# Substitutions in a minibinder against a putative quinol monooxygenase

The target is a putative quinol monooxygenase from Alphaproteobacteria.

Target sequence: MSAIVHVVAVLETKPGTRDAVLAAFADNLPAVLAEKGCLKYVPTVDTETSAAPYGPDTIVVIEEWETQGDLDAHAVAPHMAKFSQRIGDHIIGRRIHVMTQA

Starting minibinder sequence: NKLTMAEIARFKFEVINADSAEEIREVIERYGGRIPDDPELKSHGLDVLRFARAELARAEAREAQ

Backbone model:
Amino acid sequence: MSAIVHVVAVLETKPGTRDAVLAAFADNLPAVLAEKGCLKYVPTVDTETSAAPYGPDTIVVIEEWETQGDLDAHAVAPHMAKFSQRIGDHIIGRRIHVMTQA
Amino acid sequence: NKLTMAEIARFKFEVINADSAEEIREVIERYGGRIPDDPELKSHGLDVLRFARAELARAEAREAQ
């Protein structure tokens, strides 16, 4: 029995494009939440009072998946391919960290 | 050796996490010739390969500036 898979995805957007990327996340969210094994999928930005902000061009996506297989299927899902095409010109960097409970 | 579903997902994650056009080229070289014949896996592999090529073009454009 595998532990839940936690993901922290850090996206850096071109200046002025973060709202467009957030809109793309919002439009895609119903499809992601309907995926097998999706327990959590939350695009986040800094709070206004953060002592250590990522900055105005960063999105941090916090995710939980029942299994690695579910995350793998998510990565190749058709709605994720469309999402990637929509945001590709806005993104200047990203890092996906796949984690397990310590 | 043809890619499994897990390896197709890994291909995509390695492209996403790459720090340069050269790293993306290396990832494509490692995975891109191993697209399986199974129709469902083939569709996923080709989608990831298309994604990888688009990301490579973007990285090359950034580095040329």

All structures and changes in binding described here are computed predictions, not measurements.

## Alanine 9 to phenylalanine

Changing binder alanine 9 to phenylalanine is predicted to destabilize the complex strongly. In the starting design, Ala9 lies in helix 1 and rests against target Asp72. The mutant has no reliably modelled binding arrangement, which suggests that an aromatic ring cannot fit where the methyl group sits. The starting design remains the incumbent, the best design so far.

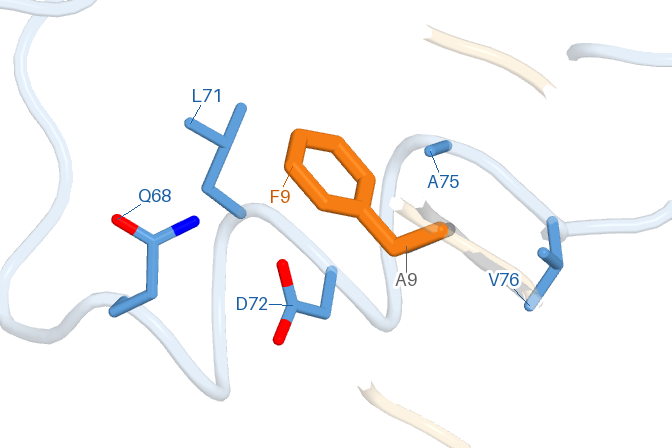
Alanine 9 to phenylalanine, overlaid on the earlier pose, with the old side chain in gray, the new one in orange and target residues including Asp72, Ala75 and Val76 in blue. In every panel, a dashed line is a polar contact in that particular model; the text counts only contacts that most of the models share.

## Lysine 12 to methionine

Replacing lysine 12 with methionine, also in helix 1, is predicted to destabilize the complex greatly. The lysine donates a hydrogen bond to the backbone of target Ala75. Methionine has similar reach but no side-chain donor, and it only grazes target Ala75 and Ser84, apparently a poor exchange.

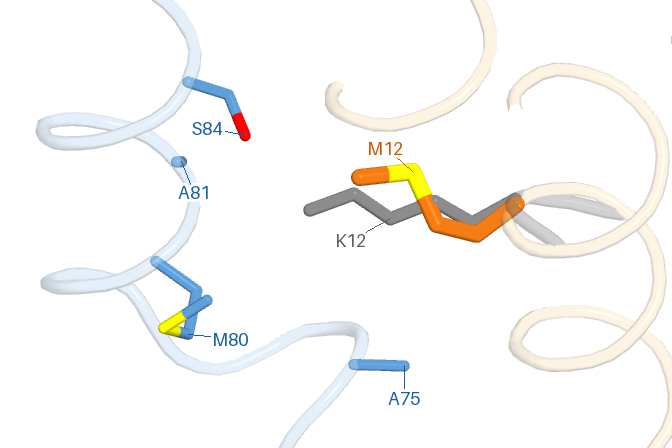
Lysine 12 to methionine, near target Ala75, Met80, Ala81 and Ser84.

## Asparagine 17 to methionine

A large destabilization is predicted for asparagine 17 to methionine. From helix 1, Asn17 engages a target strand: it lies against Arg95, forms a backbone hydrogen bond with it, and also bonds to the backbone of Ile96. Methionine lacks the amide that suits such a polar site, and the mutant cannot be placed on the target with confidence.

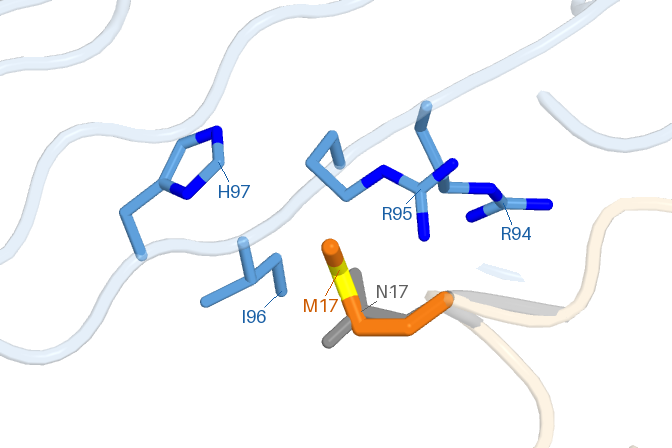
Asparagine 17 to methionine, overlaid on the earlier pose beside target Arg94, Arg95 and Ile96.

## Methionine 5 to arginine

The methionine 5 to arginine mutant is predicted to destabilize the complex severely. Met5, early in helix 1, makes a hydrophobic contact with target Val76. No dependable pose emerges with arginine, perhaps because a charged group is costly to hold against a nonpolar side chain.

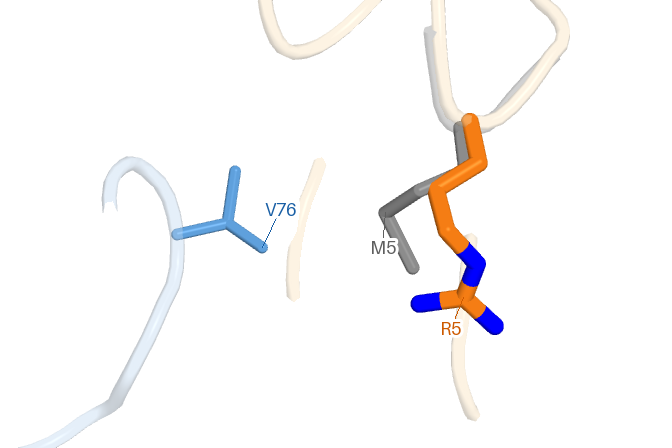
Methionine 5 to arginine, overlaid on the earlier pose next to target Val76.

## Alanine 6 to valine

Alanine 6 to valine is also predicted to destabilize the complex strongly. Both side chains merely brush target Asp72 from helix 1, so the contacts do not explain the result. One possibility is that valine, which branches close to the backbone, suits the helix less well than alanine.

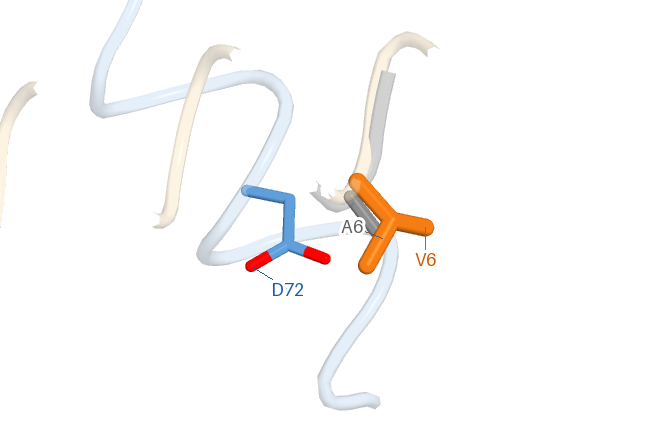
Alanine 6 to valine, beside target Asp72.

## Lysine 12 to tyrosine

With lysine 12 changed to tyrosine, the complex is predicted to be much less stable. The ring leans on target Ala75, but the hydrogen bond to that residue's backbone is gone. As with methionine, nonpolar contact seems unable to replace what the lysine provides.

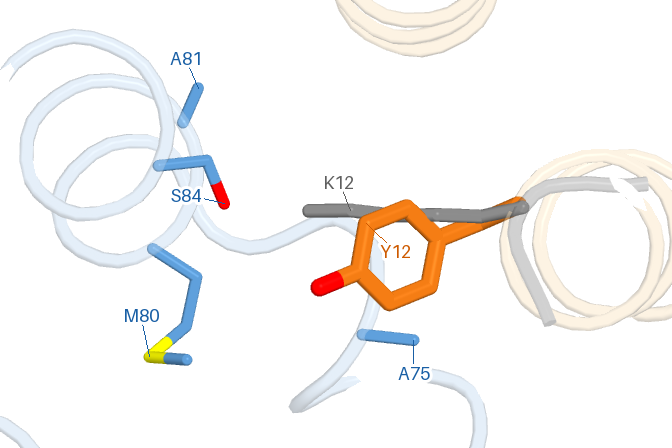
Lysine 12 to tyrosine, near target Ala75, Met80, Ala81 and Ser84.

## Arginine 58 to valine

Substituting valine for arginine 58 is predicted to destabilize the complex by a wide margin. Arg58 extends from helix 3 to lie against target Gly88, hydrogen-bond to its backbone and form a salt bridge with target Asp89. Valine, short and uncharged, keeps no lasting contact with the target, so both reach and charge probably matter. The starting design is still the incumbent.

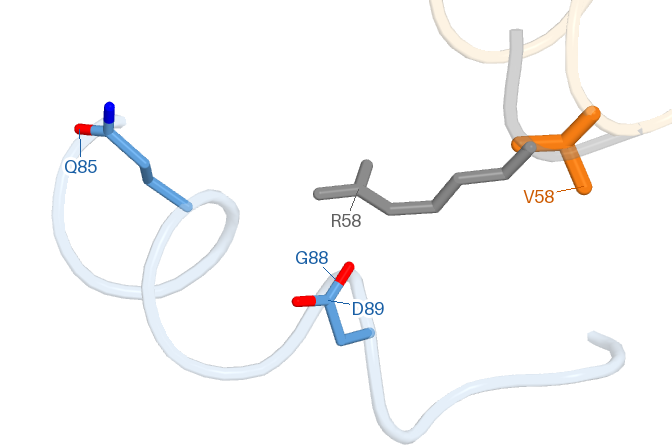
Arginine 58 to valine, facing target Gln85, Gly88 and Asp89.

## Phenylalanine 13 to leucine

Phenylalanine 13 to leucine is predicted to stabilize the complex. In helix 1, Phe13 touches target Leu71, Ala75 and Ile96, whereas leucine retains only the contact with Ile96. Those losses do not explain a gain, though a smaller hydrophobic side chain may let the helix settle more comfortably. This mutant becomes the incumbent, and Leu13 is carried forward.

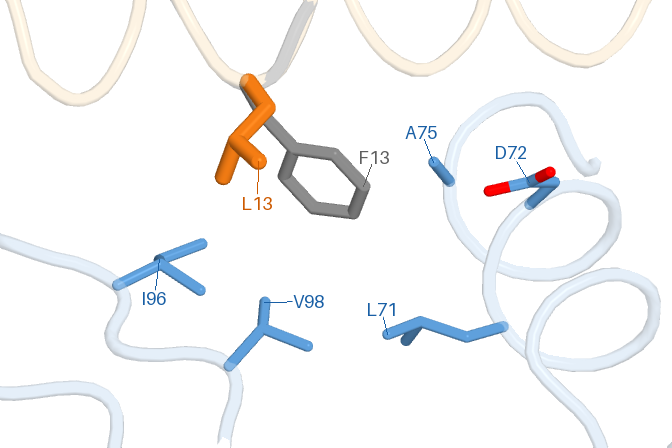
Phenylalanine 13 to leucine, among target Leu71, Ala75, Ile96 and Val98.

## Alanine 9 to histidine

Relative to the new incumbent, alanine 9 to histidine is predicted to destabilize the complex sharply. Binder Ala9 fits against target Asp72, while the histidine mutant has no trustworthy pose. A polar ring fares as poorly as the nonpolar one, which points to size as the likely obstacle.

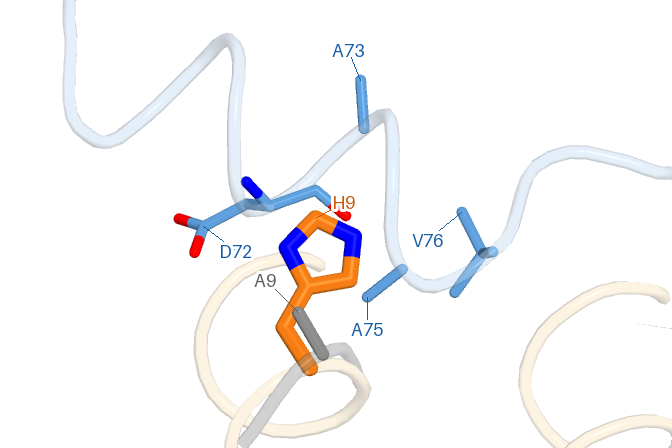
Alanine 9 to histidine, near target Asp72, Ala75 and Val76.

## Isoleucine 16 to phenylalanine

Isoleucine 16 to phenylalanine is predicted to leave the stability of the complex about the same. Either side chain reaches from helix 1 to target Arg94 and Ile96, and in the mutant, binder Asn17 also settles against Ile96. The site appears to have room for a ring without rewarding it, so the incumbent keeps Ile16.

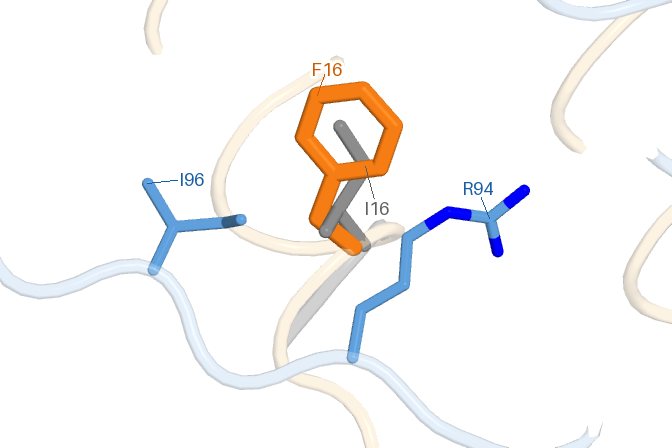
Isoleucine 16 to phenylalanine, against target Arg94 and Ile96.

## Alanine 9 to glutamate

For alanine 9 to glutamate, the prediction is a heavily destabilized complex. The close fit of binder Ala9 to target Asp72 gives way to an uncertain pose. Glutamate could repel the aspartate, but the feature it shares with phenylalanine and histidine is bulk, making crowding the simplest inference for all three.

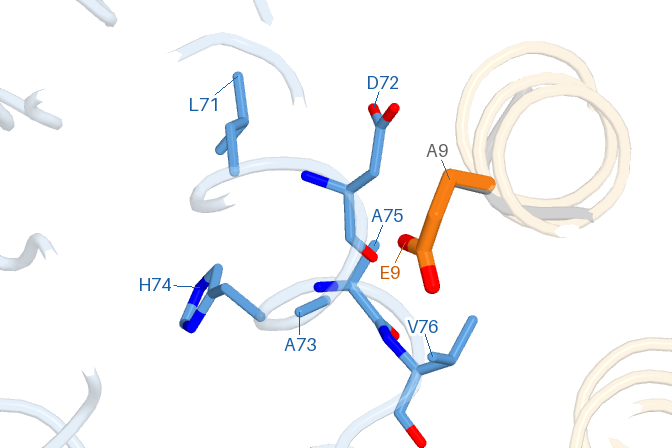
Alanine 9 to glutamate, overlaid on the earlier pose near target Asp72, Ala75 and Val76.

## Alanine 6 to serine

Changing alanine 6 to serine is predicted to have little effect on the stability of the complex. Like binder Ala6, serine only skims target Asp72. Set beside the valine result, this suggests that the position tolerates a small, unbranched side chain, even a polar one. The incumbent retains alanine.

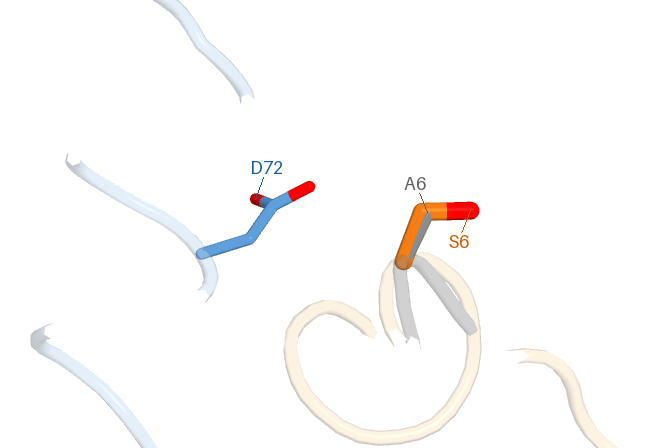
Alanine 6 to serine, beside target Asp72.

## Glutamate 55 to leucine

Glutamate 55 to leucine is predicted to destabilize the complex profoundly. Glu55, in helix 3, forms a salt bridge with target Arg94. Leucine cannot pair with that positive charge, and the mutant's placement becomes unreliable, suggesting that the bridge helps anchor the binder.

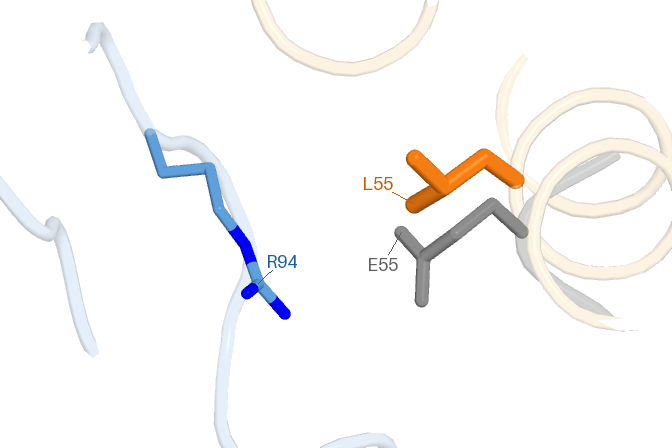
Glutamate 55 to leucine, facing target Arg94.

## Isoleucine 16 to aspartate

Replacing isoleucine 16 with aspartate is predicted to stabilize the complex. Asp16 preserves the isoleucine's contacts with target Arg94 and Ile96 and adds a salt bridge to Arg94, the likeliest source of the gain. Elsewhere, binder Asn17 comes to rest against Ile96, and binder Arg58 against target Asp89.

Binder Lys12 loses its hydrogen bond to target Ala75, so that bond is not indispensable, and its loss may not fully explain the position 12 mutants. This design, carrying Leu13 and Asp16, becomes the incumbent.

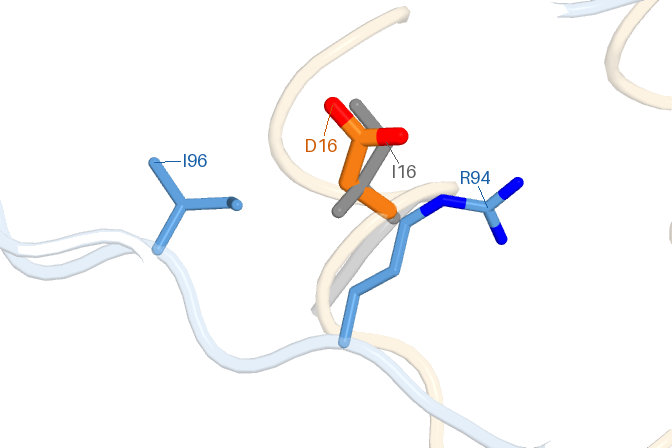
Isoleucine 16 to aspartate, against target Arg94 and Ile96.

## Phenylalanine 51 to valine

The phenylalanine 51 to valine mutant is predicted to destabilize the complex. The ring of Phe51 projects from helix 3 onto target Ser84 and Arg94, while valine makes no sustained contact. In addition, binder Asp16 loses its salt bridge to Arg94 and its contact with target Ile96, and binder Arg58 no longer lies snugly against target Asp89. The ring may therefore help position Arg94 for charge pairing.

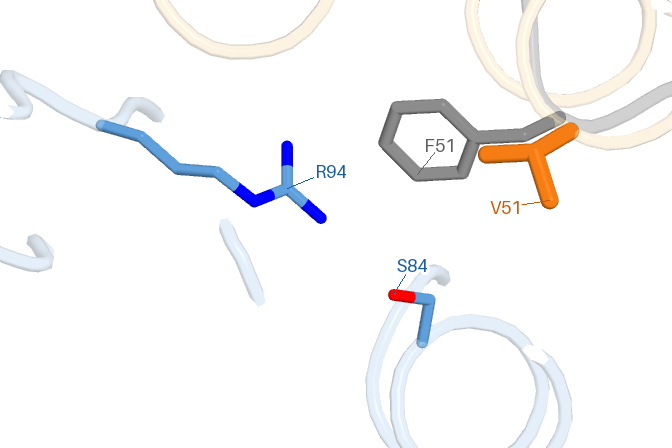
Phenylalanine 51 to valine, near target Ser84 and Arg94.

## Asparagine 17 to threonine

A major destabilization is predicted when asparagine 17 becomes threonine. Thr17 still touches target Ile96, but the hydrogen bonds to Arg95 and Ile96 disappear, along with the packing on Arg95. Binder Phe51 also draws away from target Arg94, and binder Arg58 loses its close packing with target Asp89. Polarity alone seems insufficient without the length and geometry of asparagine's amide.

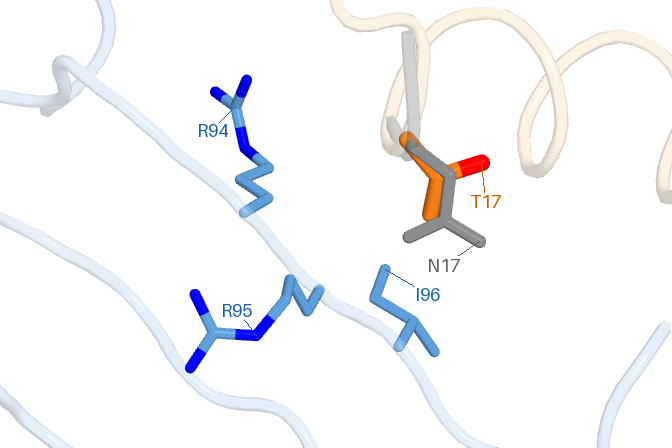
Asparagine 17 to threonine, beside target Arg94, Arg95 and Ile96.

## Asparagine 17 to phenylalanine

Asparagine 17 to phenylalanine is likewise predicted to destabilize the complex strongly. Where binder Asn17 hydrogen-bonds along target Arg95 and Ile96, the aromatic mutant yields no convincing pose. Methionine, threonine and phenylalanine differ in size and polarity, but all lack the amide, which is probably what this strand needs.

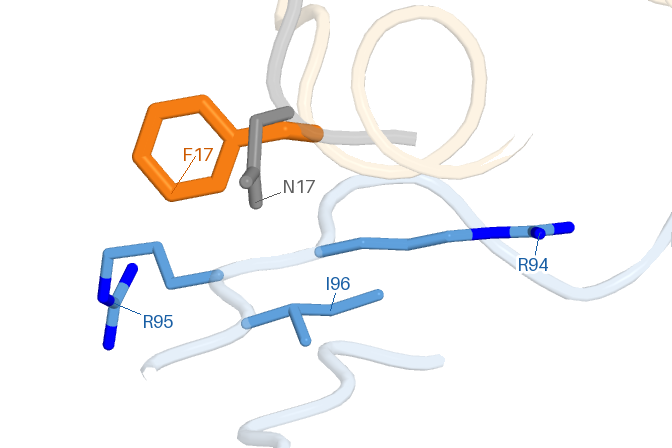
Asparagine 17 to phenylalanine, beside target Arg94, Arg95 and Ile96.

## Aspartate 16 to tyrosine

Aspartate 16 to tyrosine is predicted to destabilize the complex. Tyr16 still covers target Arg94 and Ile96 but cannot form the salt bridge. Binder Lys12 regains its bond to target Ala75, while binder Arg58 packs less closely with target Asp89. Isoleucine, phenylalanine and tyrosine all touch the same residues as aspartate, so its advantage most plausibly lies in its charge. Asp16 stays.

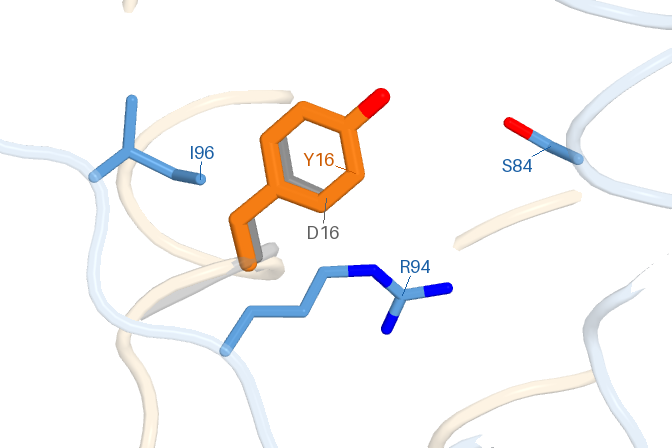
Aspartate 16 to tyrosine, near target Ser84, Arg94 and Ile96.

## Histidine 44 to serine

With histidine 44 changed to serine, the complex is predicted to be about as stable as before. His44, in helix 3, touches target Val76 and hydrogen-bonds to its backbone. Serine keeps the contact but loses the bond, which thus appears to contribute little. The incumbent keeps His44.

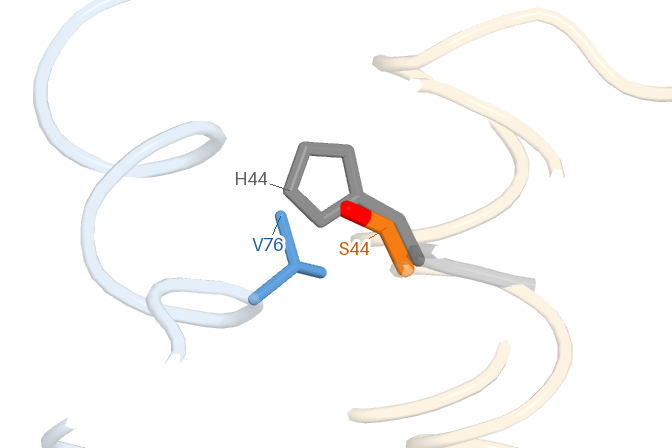
Histidine 44 to serine, next to target Val76.

## The final design

The best design overall carries two substitutions, phenylalanine 13 to leucine and isoleucine 16 to aspartate. Together they are predicted to stabilize the complex greatly relative to the start, and the interface is modelled with confidence.

Final minibinder sequence: NKLTMAEIARFKLEVDNADSAEEIREVIERYGGRIPDDPELKSHGLDVLRFARAELARAEAREAQ

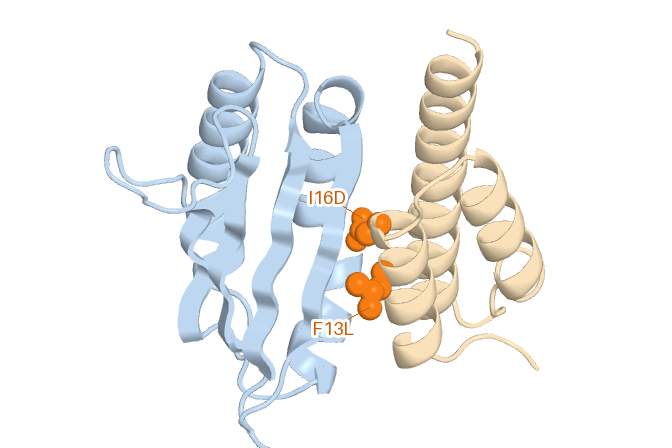
The whole final complex, with the target in pale blue, the binder in pale orange and the side chains of binder Leu13 and Asp16 as orange spheres.

## What this target wants from a binder

The predictions favor precise polar partners for the target strand bearing Arg94, Arg95 and Ile96. Arg94 is best served by acidic side chains at binder positions 16 and 55, with the ring of Phe51 alongside. Binder position 17 needs asparagine for its hydrogen bonds, and leucine is preferred to phenylalanine at position 13, against Ile96. Binder Asp19, in a loop, forms a salt bridge with Arg95, but its importance is untested.

Against the target's helices, the predictions favor alanine at binder position 9 by Asp72, nonpolar methionine at position 5 on Val76, and a long, positive arginine at position 58 for Gly88 and Asp89. Lysine is worth keeping at position 12, although the reason is uncertain. Serine is tolerated at positions 6 and 44 without a predicted benefit.

The changes to avoid are added bulk at binder position 9, valine at 6, arginine at 5, a small side chain at 51, and hydrophobic replacements for the polar and charged residues at 12, 16, 17, 55 and 58. In these models, matching the target's charges and backbone groups pays better than adding larger nonpolar side chains.